# Side-chain replacements in a nanobody against a P-II protein

The target is bacterial putative nitrogen regulatory protein P-II glnB-like protein 1.

Target sequence: MKLIRAIVRSEKEPQVLKSLESGGFYAMTKFPVVGRGQQQGIQVGDVSYDTLSKLEFLVVVSDTDLAAVVQCIEEAAYTGHPGDGKIFIQEVLSSHTIRTGAEEHGE

Starting nanobody, numbered sequentially along the chain: EVQLVESGGGLVQPGGSLTLSCAASGFIFSLMIAAWYRQAPGKKRELVAFINPDGDTFYMDSVKGRFTISRDNAKNSVYLQMNSLRAEDTAVYYCAAREPGGLDSSWGQGTLVTVSS

The two are predicted to dock like this:
């Protein structure tokens, strides 16, 4: 079991959501984030911003579906320009469903 | 419970075509994500394509433009049309079904596709 943390351009939210929903990957959490990438912020008019607003998706997937979900997110979020974001993949040791008390263990 | 049976595998020459079929038992199949996976010798099982209940499809880059997934919910069936076959497409092909939002898939037994001269 893997956790995907995908940081993408906020304007790509509709495309990422549609891609995930089409695959039946409904169980996700999203939240706004601010971060400083290698371009070190942006200039808007005469105002300089040290961080850029992005959207983070958290998605838990099976090991067999990991590559497919990564490709779904990459294709949906892609522009080809700096600032497209990054996908981090983490091991999930176990999960616990609060309503039922059900436990799932990684791998 | 869904049971899945693949058919249509065999030996084919490079550039050839093959159609894989998967028959499902279980009337809730129409509500599931249907998919084809494959496993080449010594490699991990990988997704080839999936199709959702609404007919939306997704393909891994390695098969885009060559393979077509389709479903017939009235027959509880999913198909993989494979065209322009290459040696690297040689694998055991598995049909799978998963509930949307679920982590676990039901699997078929697999059907062997061999692409060789």
């Amino acid at each position: 079991m893997k956790l995907i943390r995908a940081i993408v351009r906020s304007e790509k939210e509709p495309q990422v959501l549609k891609s995930l929903e089409s695959g039946g990957f409904y169980a996700m959490t999203k939240f706004p984030v601010v971060g400083r990438g290698q371009q070190q912020g942006i200039q808007v008019g005469d105002v300089s911003y040290d961080t850029l607003s992005k959207l983070e998706f958290l998605v838990v997937v099976s090991d067999t579906d990991l590559a497919a979900v990564v490709q779904c997110i990459e294709e949906a979020a892609y522009t080809g320009h700096p600032g497209d974001g990054k996908i981090f993949i983490q091991e999930v040791l176990s999960s616990h469903t609060i309503r039922t008390g059900a436990e799932e263990h990684g791998e | 419970e869904v049971q899945l049976v693949e058919s249509g595998g065999g030996l084919v020459q490079p550039g050839g075509s093959l159609t894989l079929s998967c028959a499902a038992s279980g009337f809730i199949f129409s509500l599931m994500i249907a998919a084809w996976y494959r496993q080449a010798p010594g490699k991990k099982r990988e997704l080839v394509a999936f199709i959702n209940p609404d007919g939306d499809t997704f393909y891994m880059d390695s098969v885009k433009g060559r393979f077509t997934i389709s479903r017939d919910n009235a027959k509880n069936s999913v198909y993989l049309q494979m065209n322009s076959l290459r040696a690297e497409d040689t694998a055991v092909y598995y049909c799978a079904a998963r509930e949307p939002g679920g982590l676990d898939s039901s699997w078929g037994q697999g059907t062997l596709v061999t692409v060789s001269s």

All structures and binding effects here are computed estimates that only experiments could confirm.

## Step 1

Is the Met32Phe + Gly102Ser variant a tighter or a looser binder than the starting design?

Much tighter, by prediction, and it becomes the template, the best design so far, on which further replacements are made. Neither position has steady target contact before or after. Elsewhere, binder Trp107 meets target Thr64, while binder Ile33 leaves target Gly24. These small shifts do not explain so large a gain.

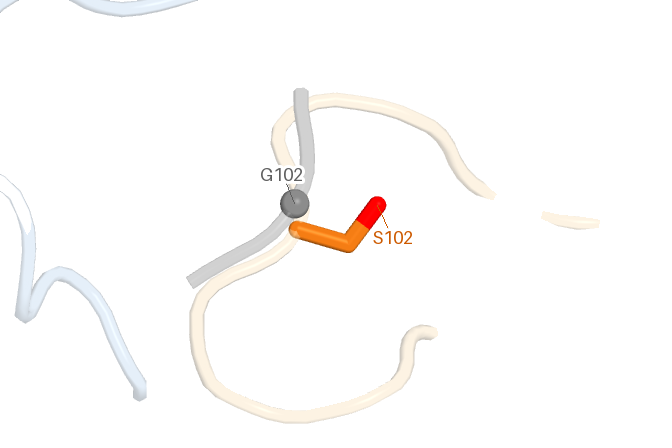
Gly102Ser is shown with old in gray and new in orange; target residues, otherwise blue, are too distant to appear. In every panel, a dashed line is a polar contact in that particular model; only those that persist from model to model count as bonds in the text.

## Step 2

Is Phe50Pro + Asp54Glu an improvement or a regression?

A predicted improvement, and both replacements join the template. In CDR2, Phe50 lies against target Ser22, Gly23 and Cys72, whereas proline keeps only Gly23. Glu54 grazes target Tyr26, where aspartate had no steady partner. Binder Ile33 shifts from target Gly23 to Gly24 and Tyr26, and binder Tyr37 settles against target Asp65. This repacking may outweigh the loss of hydrogen bonds to the target backbone at Ser22 and Gly23.

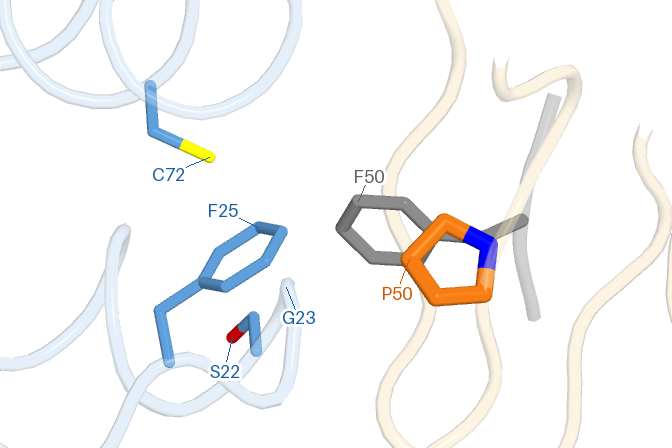
Phe50Pro is shown beside target Ser22, Gly23, Phe25 and Cys72.

## Step 3

Is there reason to worry that Asp56Gln + Pro100Ala might wreck binding?

No, predicted binding stays about the same, and the template is kept. Gln56 gives up the aspartate's salt bridge to target Lys18 but still touches Ser22. Ala100, like proline, rests against target Tyr26. Neither the salt bridge nor the proline ring appears essential.

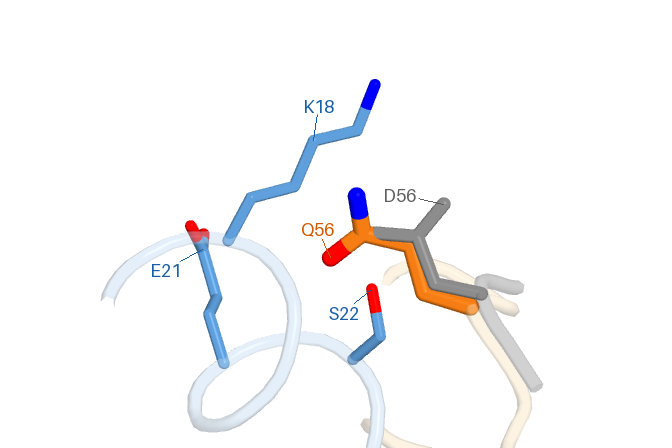
Asp56Gln is shown with target Lys18, Glu21 and Ser22.

## Step 4

If Ala34Met + Asp104Tyr were made, would binding suffer?

No, it is expected to improve, and both replacements enter the template. Binder position 34 has no steady target contact either way. In CDR3, Asp104 sits near the target's similarly charged Glu104, whereas Tyr104 lies against target Ser62 and Glu107. Trading repulsion for packing plausibly helps, though Met34 could contribute indirectly.

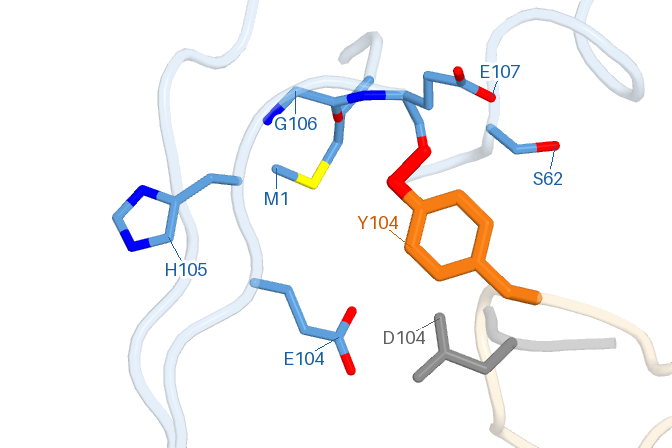
Asp104Tyr is shown with target Ser62, Glu104 and Glu107.

## Step 5

Does Pro50Phe + Tyr104Ser compromise binding?

Yes, modelled binding weakens, so the template stands. Phe50 regains target Ser22 and Cys72, and the backbone hydrogen bonds lost in step 2 return, but that step's repacking of binder Ile33 and Tyr37 is undone. Ser104 loses the tyrosine's contacts with target Ser62 and Glu107. Either change could account for the decline.

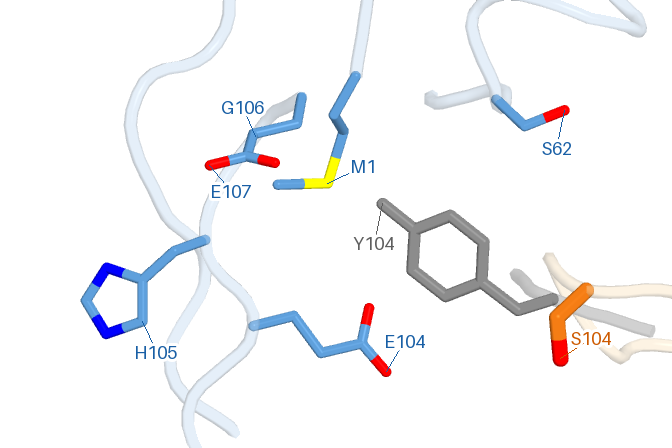
Tyr104Ser is shown near target Ser62, Glu104 and Glu107.

## Step 6

Relative to the template, does Phe58Tyr + Arg98Lys bind more tightly or more loosely?

Far more loosely in the prediction, and it is set aside. Binder Phe58 covers target Gly23, Gln71, Cys72 and Glu75. Tyrosine adds hydrogen bonds to Gln71, Cys72 and Glu75 but packs less broadly, and binder Met60 leaves target Ala67. Lys98 trades arginine's hydrogen bond to the target's Gly24 backbone for a salt bridge with Asp65. The new polar contacts may not repay the cost of shedding water.

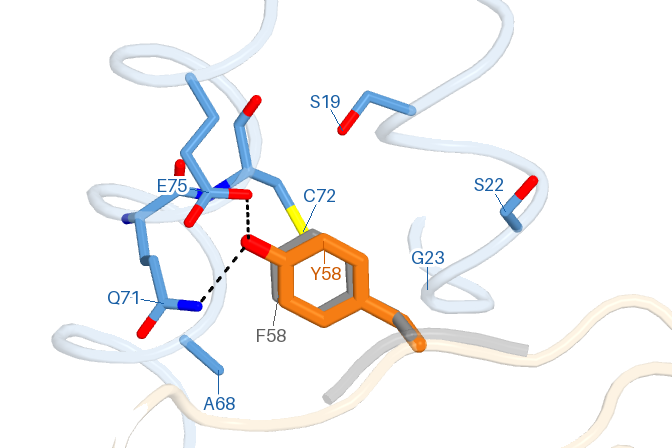
Phe58Tyr is shown with target Gly23, Gln71, Cys72 and Glu75.

## Step 7

Does Phe58Lys + Leu103Asn mark an improvement or a regression?

A large predicted regression, so neither replacement is kept. Lys58 bonds with target Ser19 and Glu75 but loses Gln71, and binder Tyr59 and Met60 also lose contacts along the Gln71 helix. Binder Leu103 nestles against target Met1, Val60, Val61 and Ser62. Asparagine shifts toward target Phe25 and Ala27, hydrogen bonding to the backbone of Ala27 and Val60. Polar groups seem poor substitutes for hydrophobic packing at one or both sites.

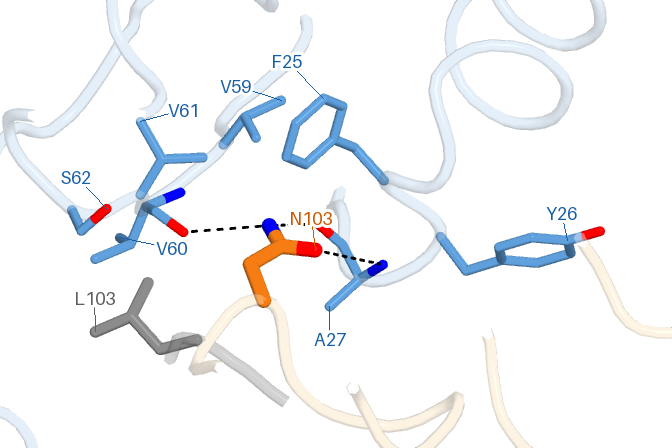
Leu103Asn is shown among target Phe25, Ala27, Val60 and Val61.

## Step 8

Should Ile33Thr + Tyr104Trp raise concern about binding?

Yes, binding is predicted to worsen, and the template is unchanged. In CDR1, Thr33 keeps target Gly24 but loses Tyr26. Trp104 retains the tyrosine's partners and adds target Met1 and Glu104, while binder Arg98 gains a salt bridge to target Asp65. The lost isoleucine contact may outweigh these additions, or tryptophan may fit less comfortably.

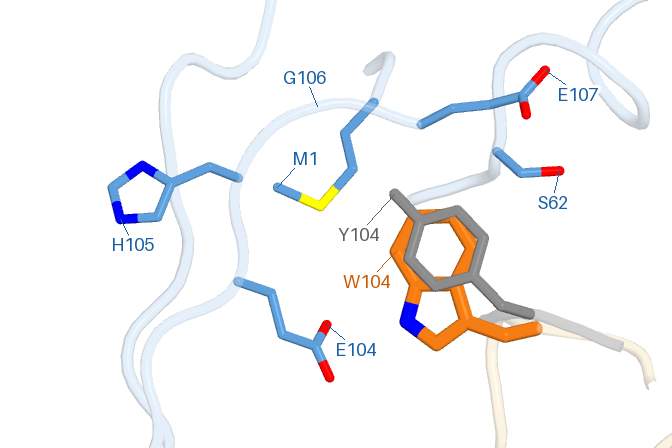
Tyr104Trp is shown with target Met1, Ser62, Glu104 and Glu107.

## Step 9

Would binding suffer with Leu103Gln + Tyr104Leu?

Yes, computed binding declines, and the pair is dropped. Of leucine's partners, Gln103 keeps only target Val60, adding a hydrogen bond to its backbone. Leu104 merely brushes target Glu104, without the tyrosine's hold on Ser62 and Glu107. Thinner CDR3 packing is the likely cost, despite a new contact between binder Arg45 and target Thr64.

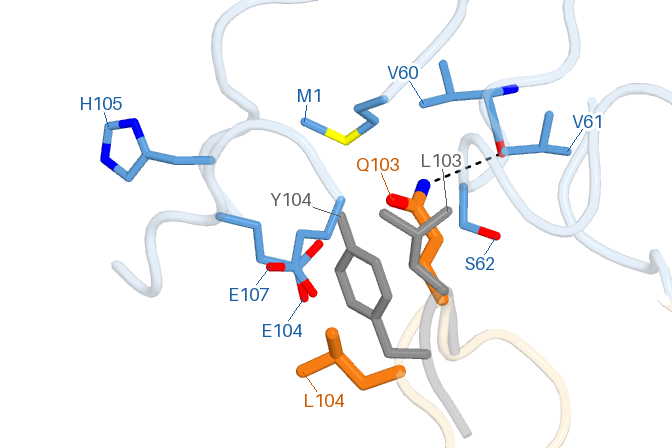
Leu103Gln + Tyr104Leu is shown with target Met1, Val60, Ser62, Glu104 and Glu107.

## Step 10

Is binding compromised by Pro50His + Arg98Thr?

Yes, severely according to the prediction, so the template stays. In the template, Pro50 touches target Gly23 and Arg98 hydrogen bonds to the target's Gly24 backbone. The variant cannot be placed reliably on the target, so its contacts are unknown and the cause remains uncertain.

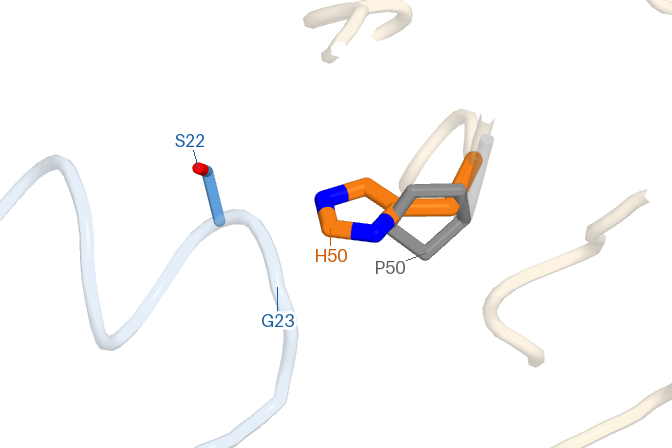
Pro50His is shown near target Ser22 and Gly23.

## Step 11

Does Asn52Thr + Asp56Lys make a tighter or a looser binder?

Neither; predicted affinity roughly matches the template, which is retained. Thr52 only skims the surface, giving up asparagine's hydrogen bonds to target Tyr26 and the Glu21 backbone. Lys56 switches the salt bridge from target Lys18 to Glu21, and binder Arg45 meets target Thr64. With both charges nearby on the target helix, binder position 56 can apparently pair either way.

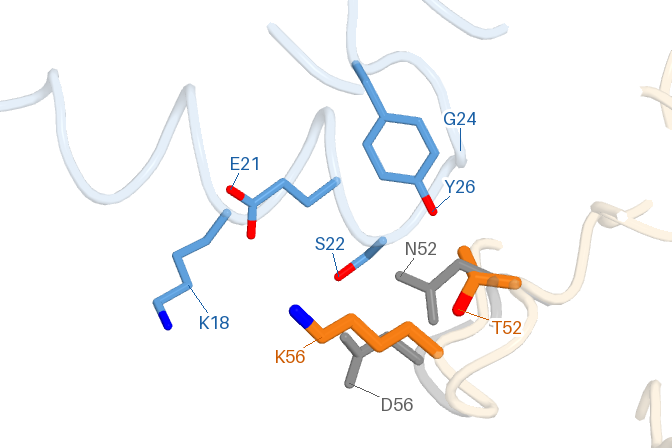
Asn52Thr + Asp56Lys is shown with target Lys18, Glu21, Ser22 and Tyr26.

## Step 12

For binding, is Asn52Thr + Phe58Tyr an advance or a setback?

A predicted setback, and it is not adopted. Thr52 again loses asparagine's hydrogen bonds, while Tyr58 exchanges some packing for hydrogen bonds to target Gln71, Cys72 and Glu75. Binder Asp56 and Met60 lose target Lys18 and Ala67, respectively. Since Thr52 is tolerated in step 11, tyrosine is the likelier cause, although it is not tested alone.

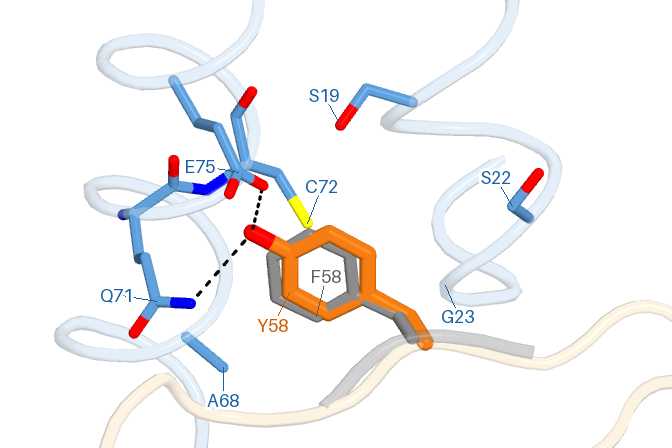
Phe58Tyr is shown beside target Gln71, Cys72 and Glu75.

## Step 13

Is Ile33Tyr + Phe58Lys a cause for worry?

Yes, binding is predicted to worsen greatly, and the template holds. Tyr33 touches target Gly24 but, despite its size, loses Tyr26. Lys58 again gives up target Gln71 while bonding with Ser19 and Glu75. Binder Met60 leaves target Ala67, and binder Arg98 pairs with target Asp65. The added salt bridges apparently cannot make up for the lost packing.

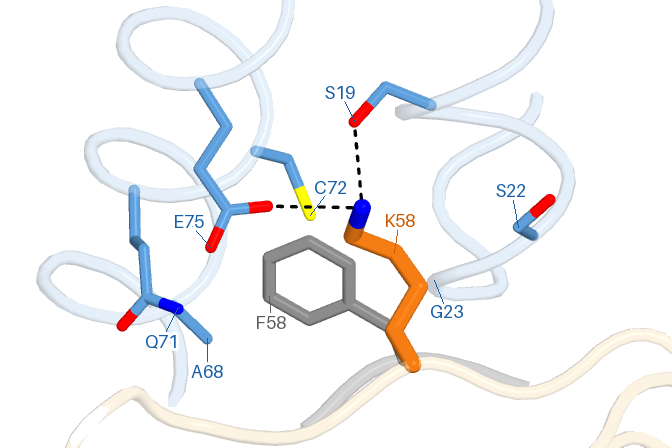
Phe58Lys is shown with target Ser19, Gln71, Cys72 and Glu75.

## Step 14

If Asp56Asn + Leu103Tyr were introduced, would binding weaken?

Yes, that is the prediction, so neither is carried forward. Asn56 loses the salt bridge to target Lys18, a loss tolerated in step 3. Tyr103 keeps target Met1 and Val60 but not Val61 or Ser62, and binder Tyr37 loses its packing against target Asp65. A flat ring may suit this patch less well than branched leucine.

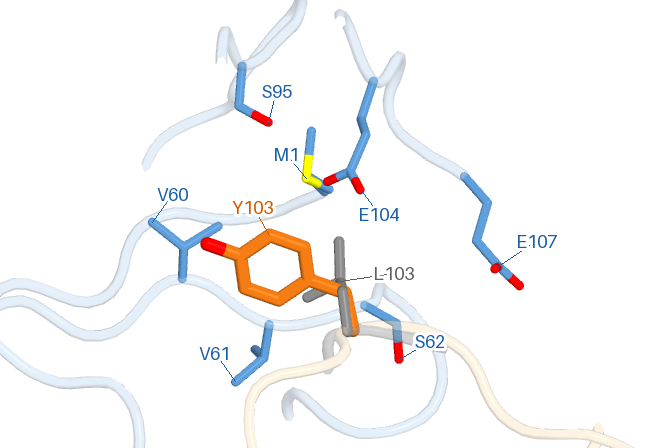
Leu103Tyr is shown with target Met1, Val60, Val61 and Ser62.

## Step 15

Does Asp56Arg + Gly101Trp undermine binding?

No, modelled binding is about the same, and the template remains. Arg56 pairs with target Glu21 in place of Lys18 and hydrogen bonds to Ser22. Trp101 leans on target Tyr26 and Ala27, where glycine only grazes Tyr26. The extra contact brings no evident net benefit.

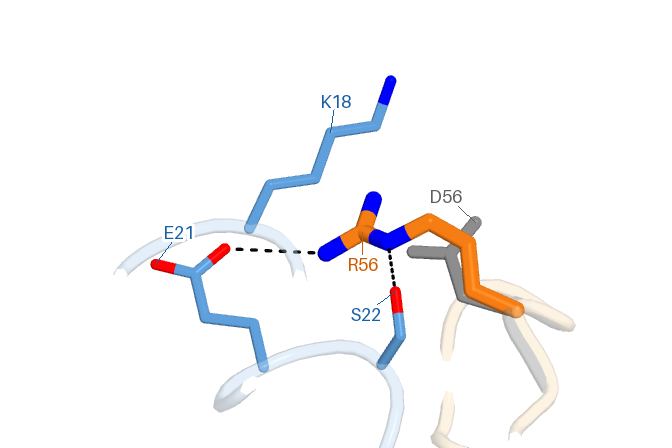
Asp56Arg is shown beside target Lys18, Glu21 and Ser22.

## Step 16

Is Ile33Ala + Tyr104Ser a tighter or a looser binder than the template?

Much looser, as computed, and it is discarded. Ala33 loses target Tyr26 and scarcely reaches Gly24, while Ser104 has no steady partner. Binder Phe58 also loses target Gln71 and Glu75, and binder Asp61 its backbone hydrogen bond to Gln71. Shrinking both side chains seems to unsettle the wider interface, despite new contacts from binder Asn52 and Arg98.

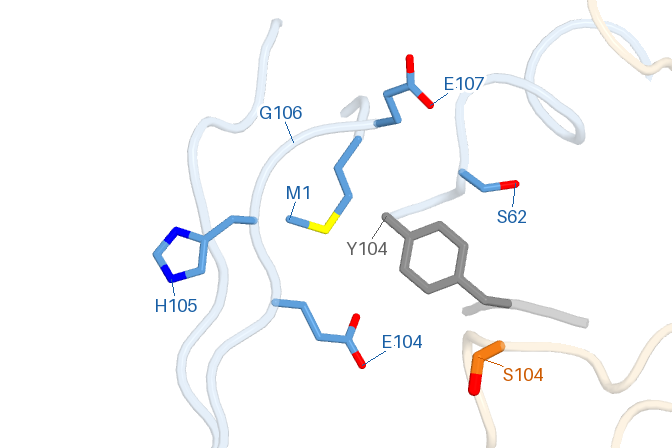
Tyr104Ser is shown with target Met1, Ser62 and Glu107.

## Step 17

Does Pro50Leu + Thr57Asn improve on the template or fall behind it?

It falls behind in predicted binding and is not kept. Leu50 touches target Gly23 as proline does, and Asn57, like threonine, just brushes target Ser22. Binder Phe58 trades target Glu75 for Ala68, which hints at a shifted fit, but the contacts offer no clear explanation.

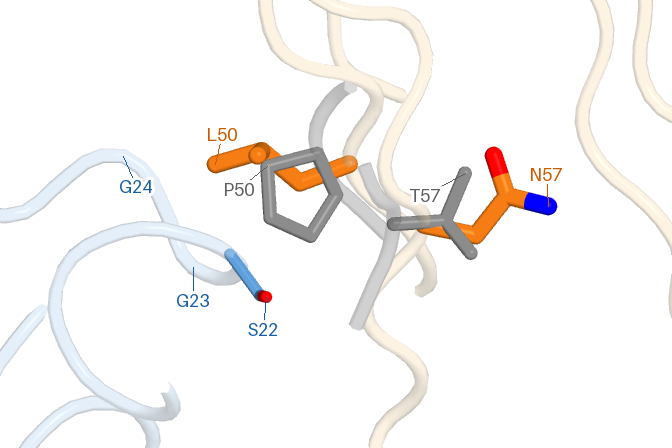
Pro50Leu + Thr57Asn is shown near target Ser22, Gly23 and Gly24.

## Step 18

Is there reason to fear for binding with Phe58Asn + Leu103His?

Yes, a large loss is predicted, leaving the template in place. Asn58 hydrogen bonds to target Ser19 and touches Ser22 and Cys72, but gives up Gly23, Gln71 and Glu75. His103 meets target Val60 and Glu104 while losing Met1, Val61 and Ser62. Binder Met60 and Asp61 also lose packing. As in step 7, removing both hydrophobic side chains appears costly.

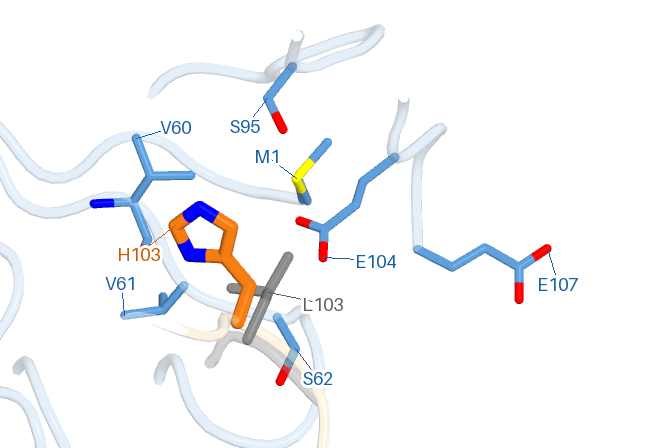
Leu103His is shown with target Met1, Val60, Val61 and Glu104.

## Step 19

Would Asp56Arg + Phe58Tyr make binding suffer?

Yes, it is expected to, and the template is retained. Arg56 again swaps target Lys18 for Glu21. Tyr58 keeps most of phenylalanine's packing and adds hydrogen bonds to target Gln71, Cys72 and Glu75, but binder Met60 again leaves target Ala67. Arg56 is tolerated in step 15, so suspicion falls on the tyrosine's hydroxyl, which may be costly to bury.

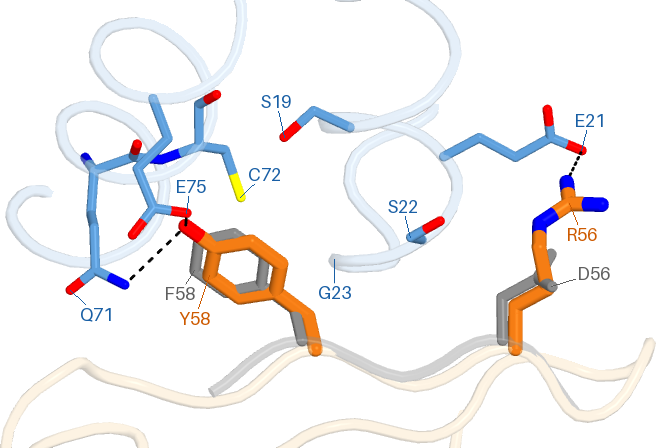
Asp56Arg + Phe58Tyr is shown with target Glu21, Gln71, Cys72 and Glu75.

## What does this target want from a binder?

The best design is the template from step 4, predicted to bind far better than the start. It carries Met32Phe + Ala34Met + Phe50Pro + Asp54Glu + Gly102Ser + Asp104Tyr.

Final sequence: EVQLVESGGGLVQPGGSLTLSCAASGFIFSLFIMAWYRQAPGKKRELVAPINPEGDTFYMDSVKGRFTISRDNAKNSVYLQMNSLRAEDTAVYYCAAREPGSLYSSWGQGTLVTVSS

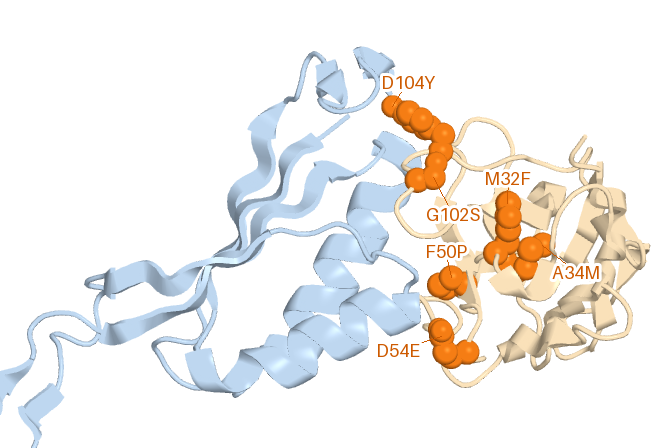
The final complex is shown with the target pale blue, the binder pale orange and side chains that differ from the start as orange spheres.

The predictions favor well-fitted hydrophobic side chains: binder Phe58 against the target helices at Gly23, Gln71 and Cys72, binder Leu103 against target Met1 and Val60 to Ser62, and binder Ile33 against target Gly24 and Tyr26. They also favor tyrosine at binder position 104, beside the target's acidic tail, and compact proline at 50. Binder Arg98, bonded to the target backbone, seems worth keeping, as do Phe32 and Ser102, whose joint benefit is unexplained. The binder's framework Tyr37, Leu47, Met60, Asp61 and Lys64 contact the target helix from Thr64 to Glu75, though no step varies them.

Binder position 56 appears to accept either charge or none, and 52, 100 and 101 show some latitude. The predictions argue against adding polar groups at 58 or 103, resizing 33, enlarging 50, or putting a small or acidic residue at 104. Because replacements come in pairs, each preference is an inference, but new hydrogen bonds and salt bridges repeatedly fail to compensate for disturbed packing in these models.